Researcher: The binder covers an exposed strand and neighbouring loops on peptide deformylase from Actinomycetota.

The target sequence is: MYEIRTLGDPVLRERCREVTQFDRKLRRLTESMIEVMDAAEGVGLAASQIGILKRLFVWRHPTSNKSSVFVNPVIVESSQEQQSGAEGCLSVPGFSVEVPRAARVVVEACDLEGRPLRFEAIDLLARIMQHEIDHLDGTLIVDRTSAEERRRVLREHRAAREAEEHMAR

The starting minibinder, of 86 residues, is: MKKEELKEVFKEIKEALENNEDFEIEQKELEDGKYMIAINNPSFKYNGKKYGYLWIEIQEKDGIPHIKAESLSKKSAEKIKKRHGL

A model of the two together, with the target as the first chain:
Amino acid sequence: MYEIRTLGDPVLRERCREVTQFDRKLRRLTESMIEVMDAAEGVGLAASQIGILKRLFVWRHPTSNKSSVFVNPVIVESSQEQQSGAEGCLSVPGFSVEVPRAARVVVEACDLEGRPLRFEAIDLLARIMQHEIDHLDGTLIVDRTSAEERRRVLREHRAAREAEEHMAR
Amino acid sequence: MKKEELKEVFKEIKEALENNEDFEIEQKELEDGKYMIAINNPSFKYNGKKYGYLWIEIQEKDGIPHIKAESLSKKSAEKIKKRHGL
Repeated sequence: MYEIRTLGDPVLRERCREVTQFDRKLRRLTESMIEVMDAAEGVGLAASQIGILKRLFVWRHPTSNKSSVFVNPVIVESSQEQQSGAEGCLSVPGFSVEVPRAARVVVEACDLEGRPLRFEAIDLLARIMQHEIDHLDGTLIVDRTSAEERRRVLREHRAAREAEEHMAR
Repeated sequence: MKKEELKEVFKEIKEALENNEDFEIEQKELEDGKYMIAINNPSFKYNGKKYGYLWIEIQEKDGIPHIKAESLSKKSAEKIKKRHGL
């Protein structure tokens, strides 16, 4: 099982590359990503969060409990209207920060067979799409929140890592 | 998206909810070849708000599924359902 990469790992800052092969390996990767997301009780997971630099993410809406995969996603429309709300991230564990997002986005993506789809997402779902697509471009929630919140998260994360290293010795 | 493919999407959602006794799920063909799936899970909350209703509309345009998905309050969902005769 893959491990979730956390803040400080250079892989989270890399730009993911387009998927060009829609094969059994892609399906197995997707299944693994869903397992990792579910074990961590997340609602979304981008491939870079497990160290795989491919442009795909998995997500799950708690209402439907259905997992989905978007391959090669691109935001093609974003509303002028914004929303603000708290976001956590499996790669920034233990932190929740306020993040402004477009209230509505339209995403073009492919399914696991490479078939195109167009997904219009509003409010919560729009937040999820923007969050996960940010990961594919090496962007984290600390880059989207206030400078004050960014400094707090980075300081507290460093302190937590140092405490963990001390205990492992 | 063909009717058979839409039925498969509905079946997948139902299977994903199979151990969840509090949900309701509906489907209906709408006007202009649109298909809708509405899911109610009254236990779901996010940021202190109840978002227990998920409204999904699917329409095929030039061979591409266009999916619109919106998390709604119960009141908003009831208004939309009345507009569609549900």

How do they meet?

Modeller: The binder's fourth strand pairs with the target's strand around Arg118 to Ile122. Its first helix and nearby strands face the target's His61 to Lys66 loop, and a binder loop reaches the target's Leu124. All structures and effects on binding here are computed, not measured. Each mutant is compared with the template, the best design so far.

Researcher: Is predicted binding better or worse with Ala16Asn in the binder?

Modeller: Worse, most likely. Ala16, in the first helix, rests against the target's Asn65 and makes a backbone hydrogen bond to it. Asparagine only grazes Asn65 and Lys66, and the binder's Ile39 and Tyr51 lose hold of that loop. The larger side chain seems to fit poorly in this setting.

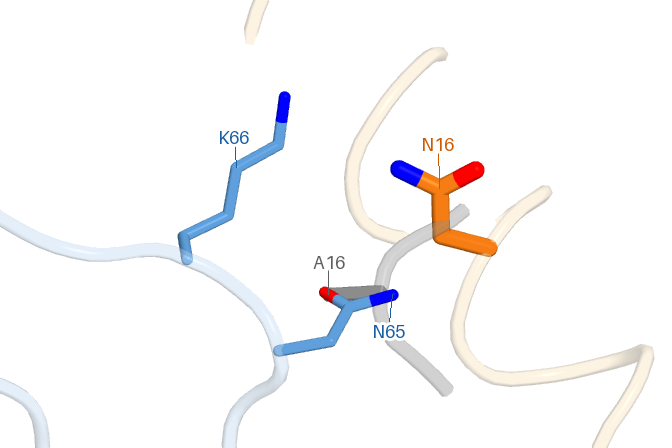
Ala16Asn near the target's Asn65 and Lys66, with the old side chain gray, the new one orange and target residues blue. Each close-up shows one of several predicted models, with close polar atoms joined by dashes; the text follows the consensus of the predictions, so the two can differ.

Researcher: Which direction does binding move with Asn20Glu+Ser71Asp?

Modeller: Upward, in the prediction, so this mutant becomes the template. Loop position 20 has no lasting target contact either way. On the fourth strand, Asp71 keeps serine's hydrogen bond to the target's His61 and fits more closely against it. A carboxylate suits histidine, but the substitutions come together, so neither can take the credit.

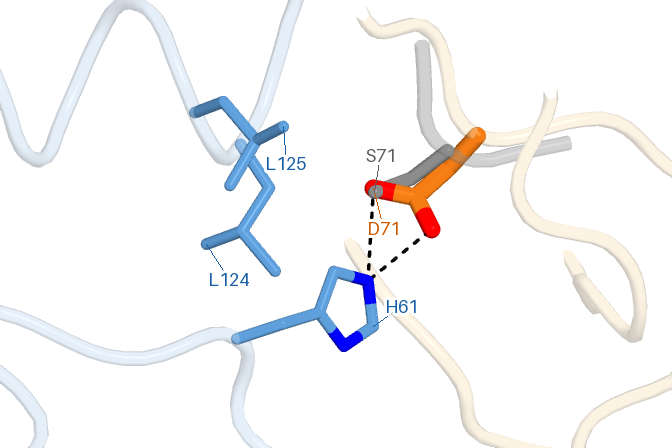
Ser71Asp with the target's His61, Leu124 and Leu125.

Researcher: Say what Leu54Ser+Lys68Glu does to the interaction.

Modeller: It is predicted to loosen it greatly, leaving no reliable placement for the binder. In the template, Leu54 on the third strand touches the target's His61, and Lys68 on the fourth lies along the target's Glu120. Serine removes hydrophobic bulk, and glutamate would put like charges together. Either could be responsible.

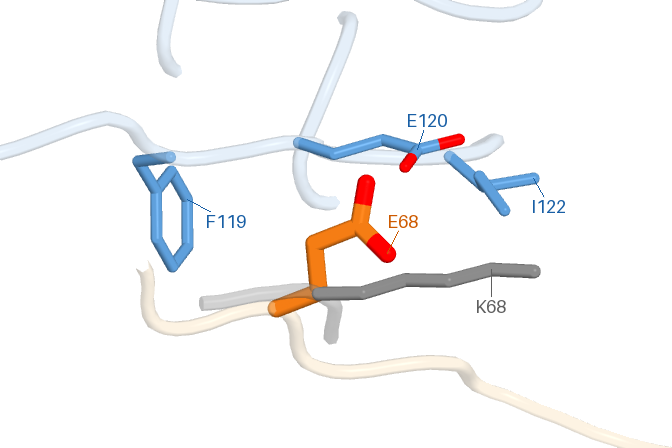
Lys68Glu, overlaid on the template's pose, with the target's Phe119, Glu120 and Ile122.

Researcher: Does Tyr51Lys leave affinity intact?

Modeller: No, predicted affinity actually increases. The loop tyrosine hardly reaches the target's Asp123, whereas the long, positive lysine forms a salt bridge with it, which probably explains the gain. Lys51 joins the template.

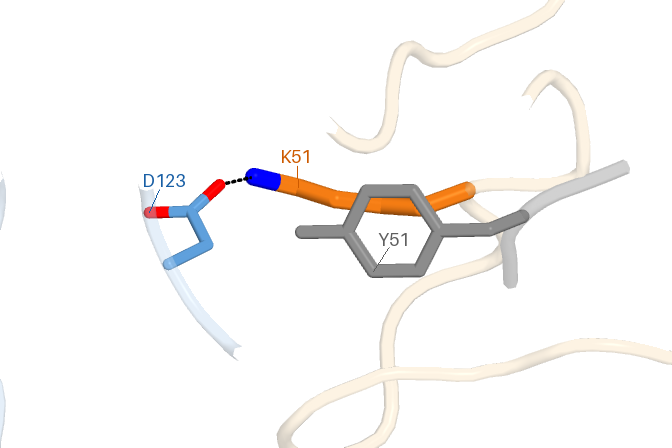
Tyr51Lys with the target's Asp123.

Researcher: If Tyr46Lys+Leu54Thr were the only difference from the template, would binding remain the same?

Modeller: No, it is expected to decrease sharply, and no dependable pose emerges. Tyr46, in a binder loop, hydrogen-bonds to the target's Gln83 and Arg127 and leans on Asp123 and Leu124. Lysine lacks that ring and hydroxyl. Threonine also shortens the side chain meeting the target's His61 and Thr63, so the cause is unresolved.

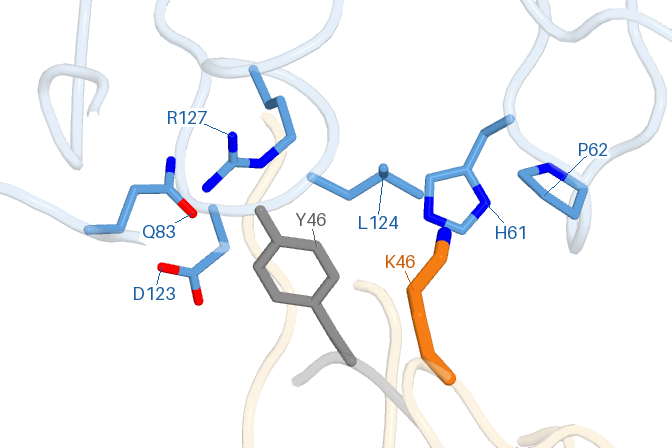
Tyr46Lys, overlaid on the template's pose, with the target's His61, Pro62, Gln83, Asp123, Leu124 and Arg127.

Researcher: How does Phe23Val+Leu54Ile change affinity?

Modeller: The predictions lower it a great deal. The loop residue Phe23 touches the target's Thr63, a contact the smaller valine loses, and the binder's Asn41 no longer hydrogen-bonds there. Ile54 still meets the target's His61 and Thr63. Lost cover over Thr63 may matter, though isoleucine's different branching could too.

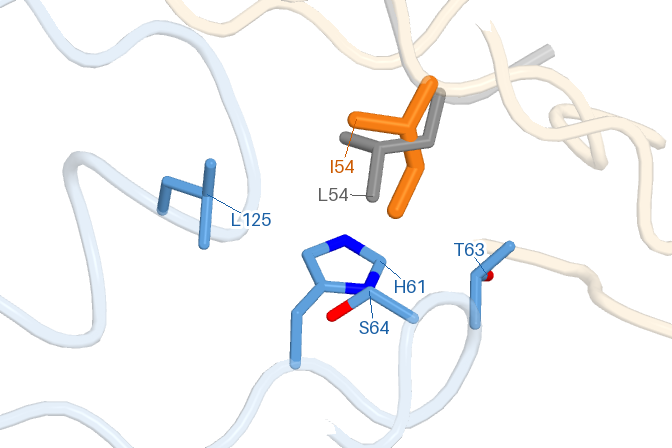
Leu54Ile with the target's His61, Thr63, Ser64 and Leu125.

Researcher: Does binding get better or worse with Asn47Ile?

Modeller: Much worse, most likely, with no trustworthy bound pose. Asn47, in the loop beside Tyr46, hydrogen-bonds to the backbone of the target's Ser84. Isoleucine's side chain cannot do that, so the loop may lose an anchor.

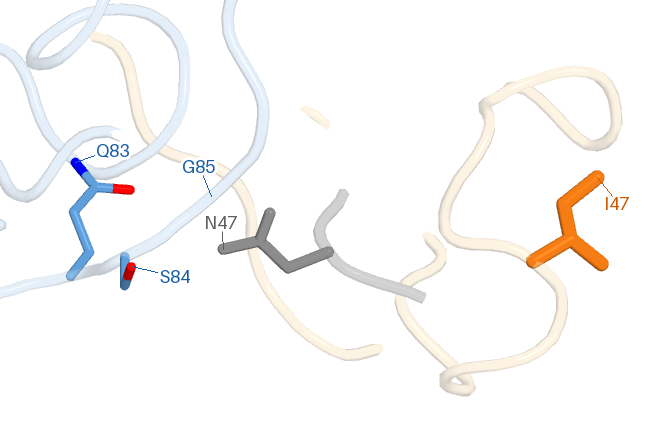
Asn47Ile, overlaid on the template's pose, with the target's Gln83, Ser84 and Gly85.

Researcher: Which way does Ile13Leu+Glu70Asp move binding?

Modeller: Steeply downward, as modelled. In the first helix, Ile13 touches the target's Ser64 and Lys66, while leucine keeps only Lys66. On the fourth strand, Asp70 retains the contact with the target's Ile122 but brings its negative charge close to Asp123. Poorer fit and repulsion are both plausible.

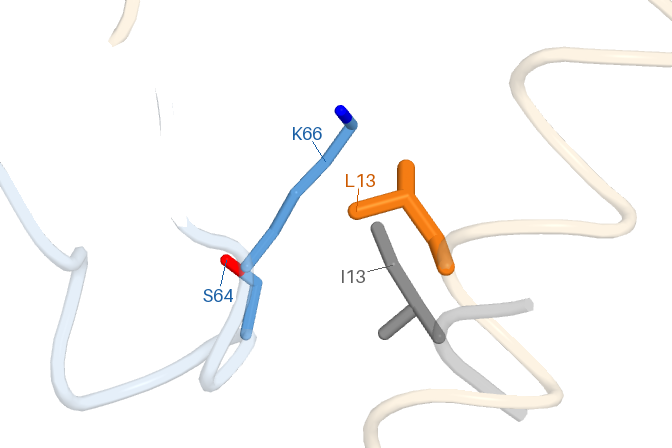
Ile13Leu with the target's Ser64 and Lys66.

Researcher: What does Pro65Gln do to the interaction?

Modeller: It loosens the predicted interaction. Glutamine keeps this fourth-strand position's contact with the target's Leu117 and its backbone pairing with Arg118, even adding a backbone bond to Pro116. Elsewhere, the binder's Asn41 loses its hydrogen bond to the target's Thr63. The local contacts don't explain the decline, though proline's rigidity may help.

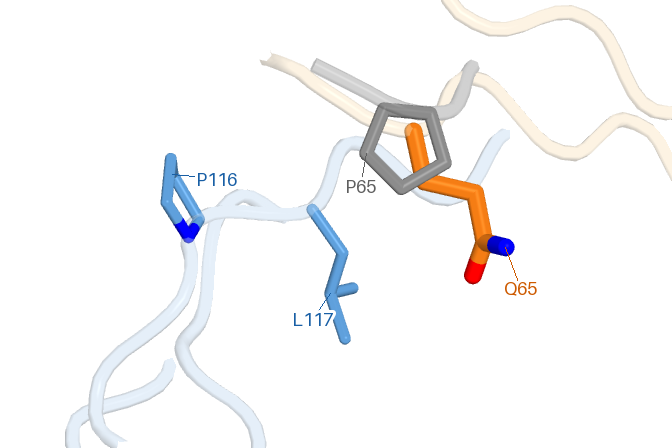
Pro65Gln with the target's Pro116 and Leu117.

Researcher: Is affinity intact with Ile39Ser?

Modeller: Yes, computed affinity is about the same, and the template stays. Serine on the second strand gives up isoleucine's contacts with the target's Thr63 and Ser64. The first helix may compensate: Ile13 loses contact, but Glu15 forms a salt bridge with the target's Lys66, and Ala16 makes backbone bonds to the same loop.

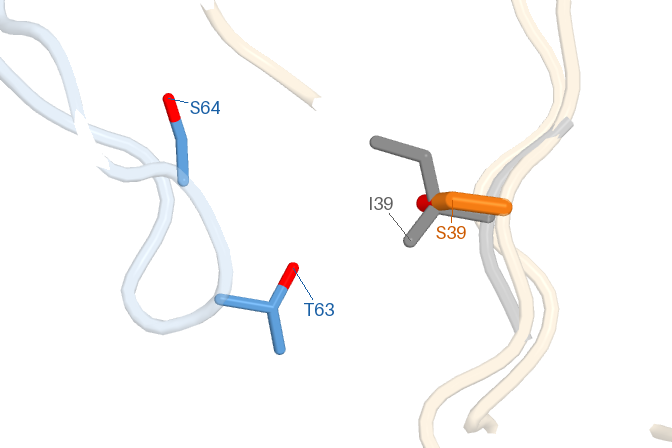
Ile39Ser with the target's Thr63 and Ser64.

Researcher: With Phe44Leu alone, would binding remain the same?

Modeller: No, it is predicted to fall a long way. The loop residue Phe44 spans the target's His61 and Leu124, whereas leucine touches Thr63 instead. Hydrophobicity alone seems insufficient, and the broad aromatic ring is probably what bridges the two patches.

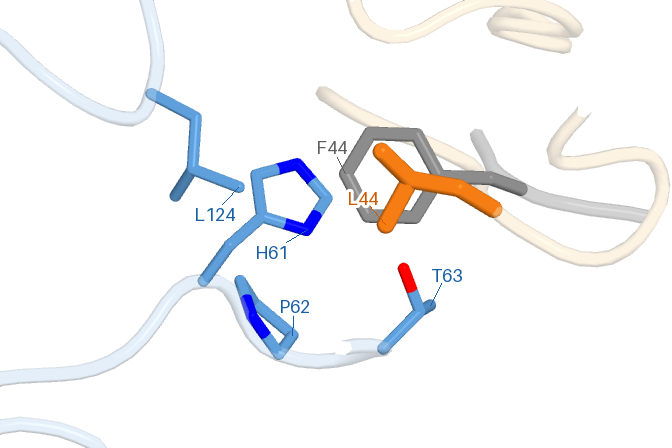
Phe44Leu with the target's His61, Pro62, Thr63 and Leu124.

Researcher: How does Tyr46His change affinity?

Modeller: It probably lowers it severely. Histidine keeps none of tyrosine's contacts with the target's Gln83, Asp123, Leu124 and Arg127. Although aromatic and able to hydrogen-bond, it apparently lacks the reach and shape to serve here.

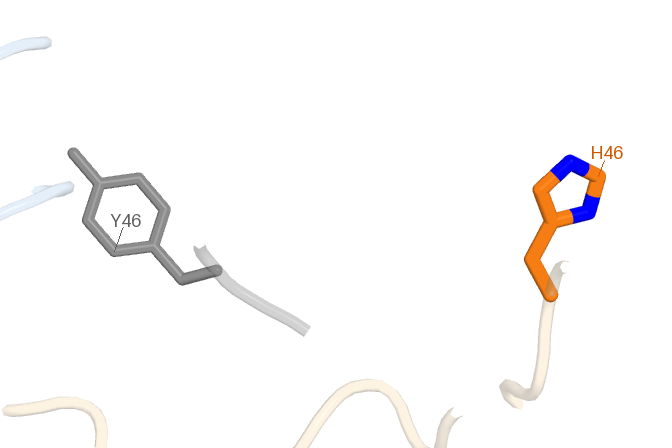
Tyr46His, with the template overlaid on the mutant's pose.

Researcher: On the current template, is binding better or worse with Ala16Asn?

Modeller: Better, most likely, and it is carried forward. Here Ala16 has no stable target contact, while asparagine hydrogen-bonds to the backbone of the target's Ser64 and Asn65. The same substitution hurt the starting design, where alanine already touched Asn65. The intervening substitutions may have shifted the helix enough to give the amide room.

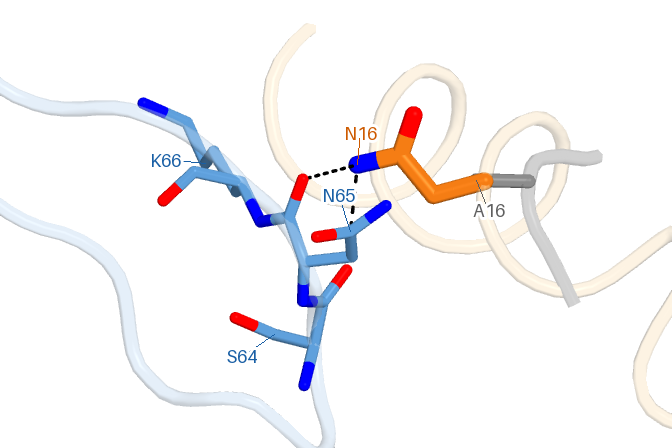
Ala16Asn with the target's Ser64, Asn65 and Lys66.

Researcher: Which direction does binding take with Glu70Phe?

Modeller: Downward, by prediction. Glutamate touches the target's Ile122, and phenylalanine spreads onto Glu120 and Ala121 as well. But the binder's Asn16 loses its hold on the target's Ser64 and Asn65, so the ring may gain local contact by displacing the binder.

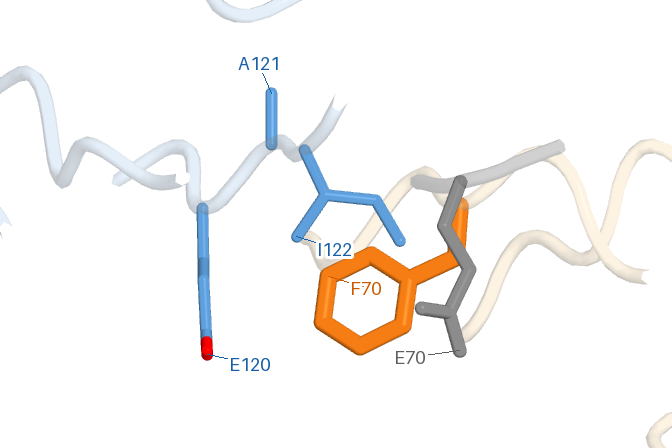
Glu70Phe with the target's Glu120, Ala121 and Ile122.

Researcher: Say what Lys51Leu does to the interaction.

Modeller: It loosens it in the model. Uncharged leucine loses the salt bridge to the target's Asp123 and finds no other partner. Tyrosine also fares worse than lysine here, which suggests the charge matters.

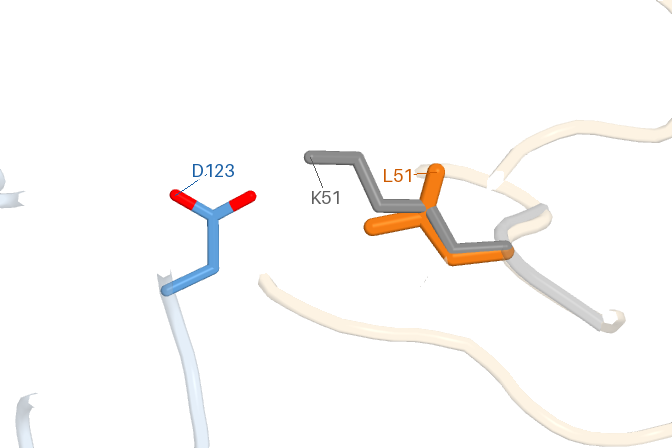
Lys51Leu with the target's Asp123.

Researcher: Does Tyr46Met leave affinity intact?

Modeller: No, predicted affinity drops heavily. Methionine loses tyrosine's hydrogen bonds to the target's Gln83 and Arg127 and settles nowhere on the target. As with lysine and histidine, what seems to be missing is a large ring tipped with a hydroxyl.

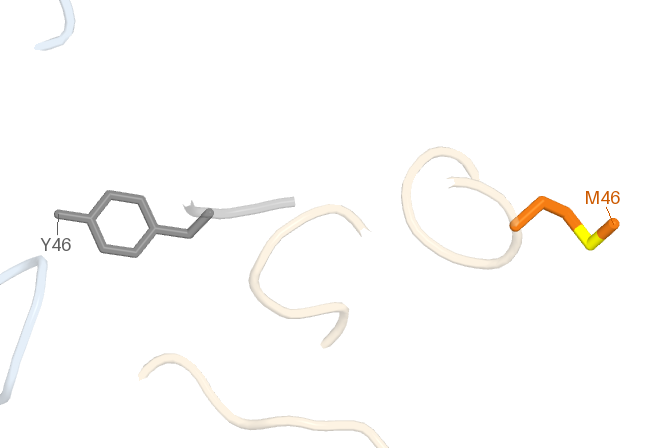
Tyr46Met, with the template overlaid on the mutant's pose.

Researcher: Which design comes out best?

Modeller: The one carrying Ala16Asn+Asn20Glu+Tyr51Lys+Ser71Asp. Its predicted binding is far better than the starting design's, and its interface is modelled with confidence.

Its sequence is: MKKEELKEVFKEIKENLENEEDFEIEQKELEDGKYMIAINNPSFKYNGKKKGYLWIEIQEKDGIPHIKAEDLSKKSAEKIKKRHGL

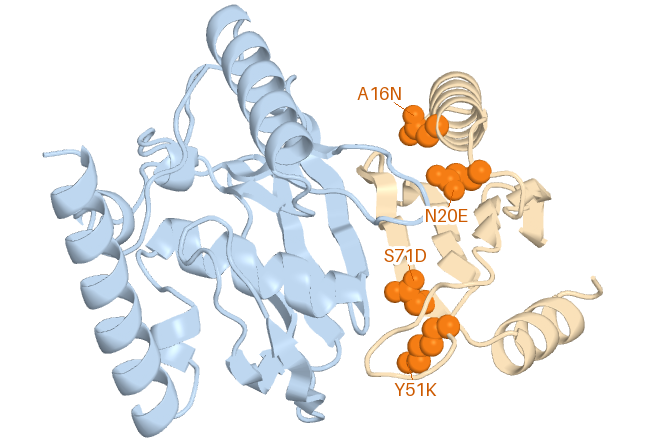
The final complex, with the target pale blue, the binder pale orange and side chains that differ from the start as orange spheres.

Researcher: What does this target want from a binder?

Modeller: The predictions favor a strand paired with the target's Arg118 to Ile122, supported by a well-fitted loop. In that binder loop, they favor Phe44 across the target's His61 and Leu124, Tyr46 reaching Gln83 and Arg127, Asn47 bonding to the Ser84 backbone, and a positive Lys51 opposite Asp123. The binder's Asn16 helps where it can reach the backbone of the target's Ser64 and Asn65, and its Pro65 is preferred to glutamine.

Evidence for the binder's Asp71, Leu54, Lys68, Phe23 and Ile13 comes only from paired substitutions, so keeping them is a more tentative preference, while Ile39 tolerates serine. The predictions argue against shrinking the aromatic side chains at binder positions 44 and 46, making 47 or 51 hydrophobic, or placing a bulky ring at 70. Less certainly, they also argue against bringing negative charge close to the target's Glu120 or Asp123.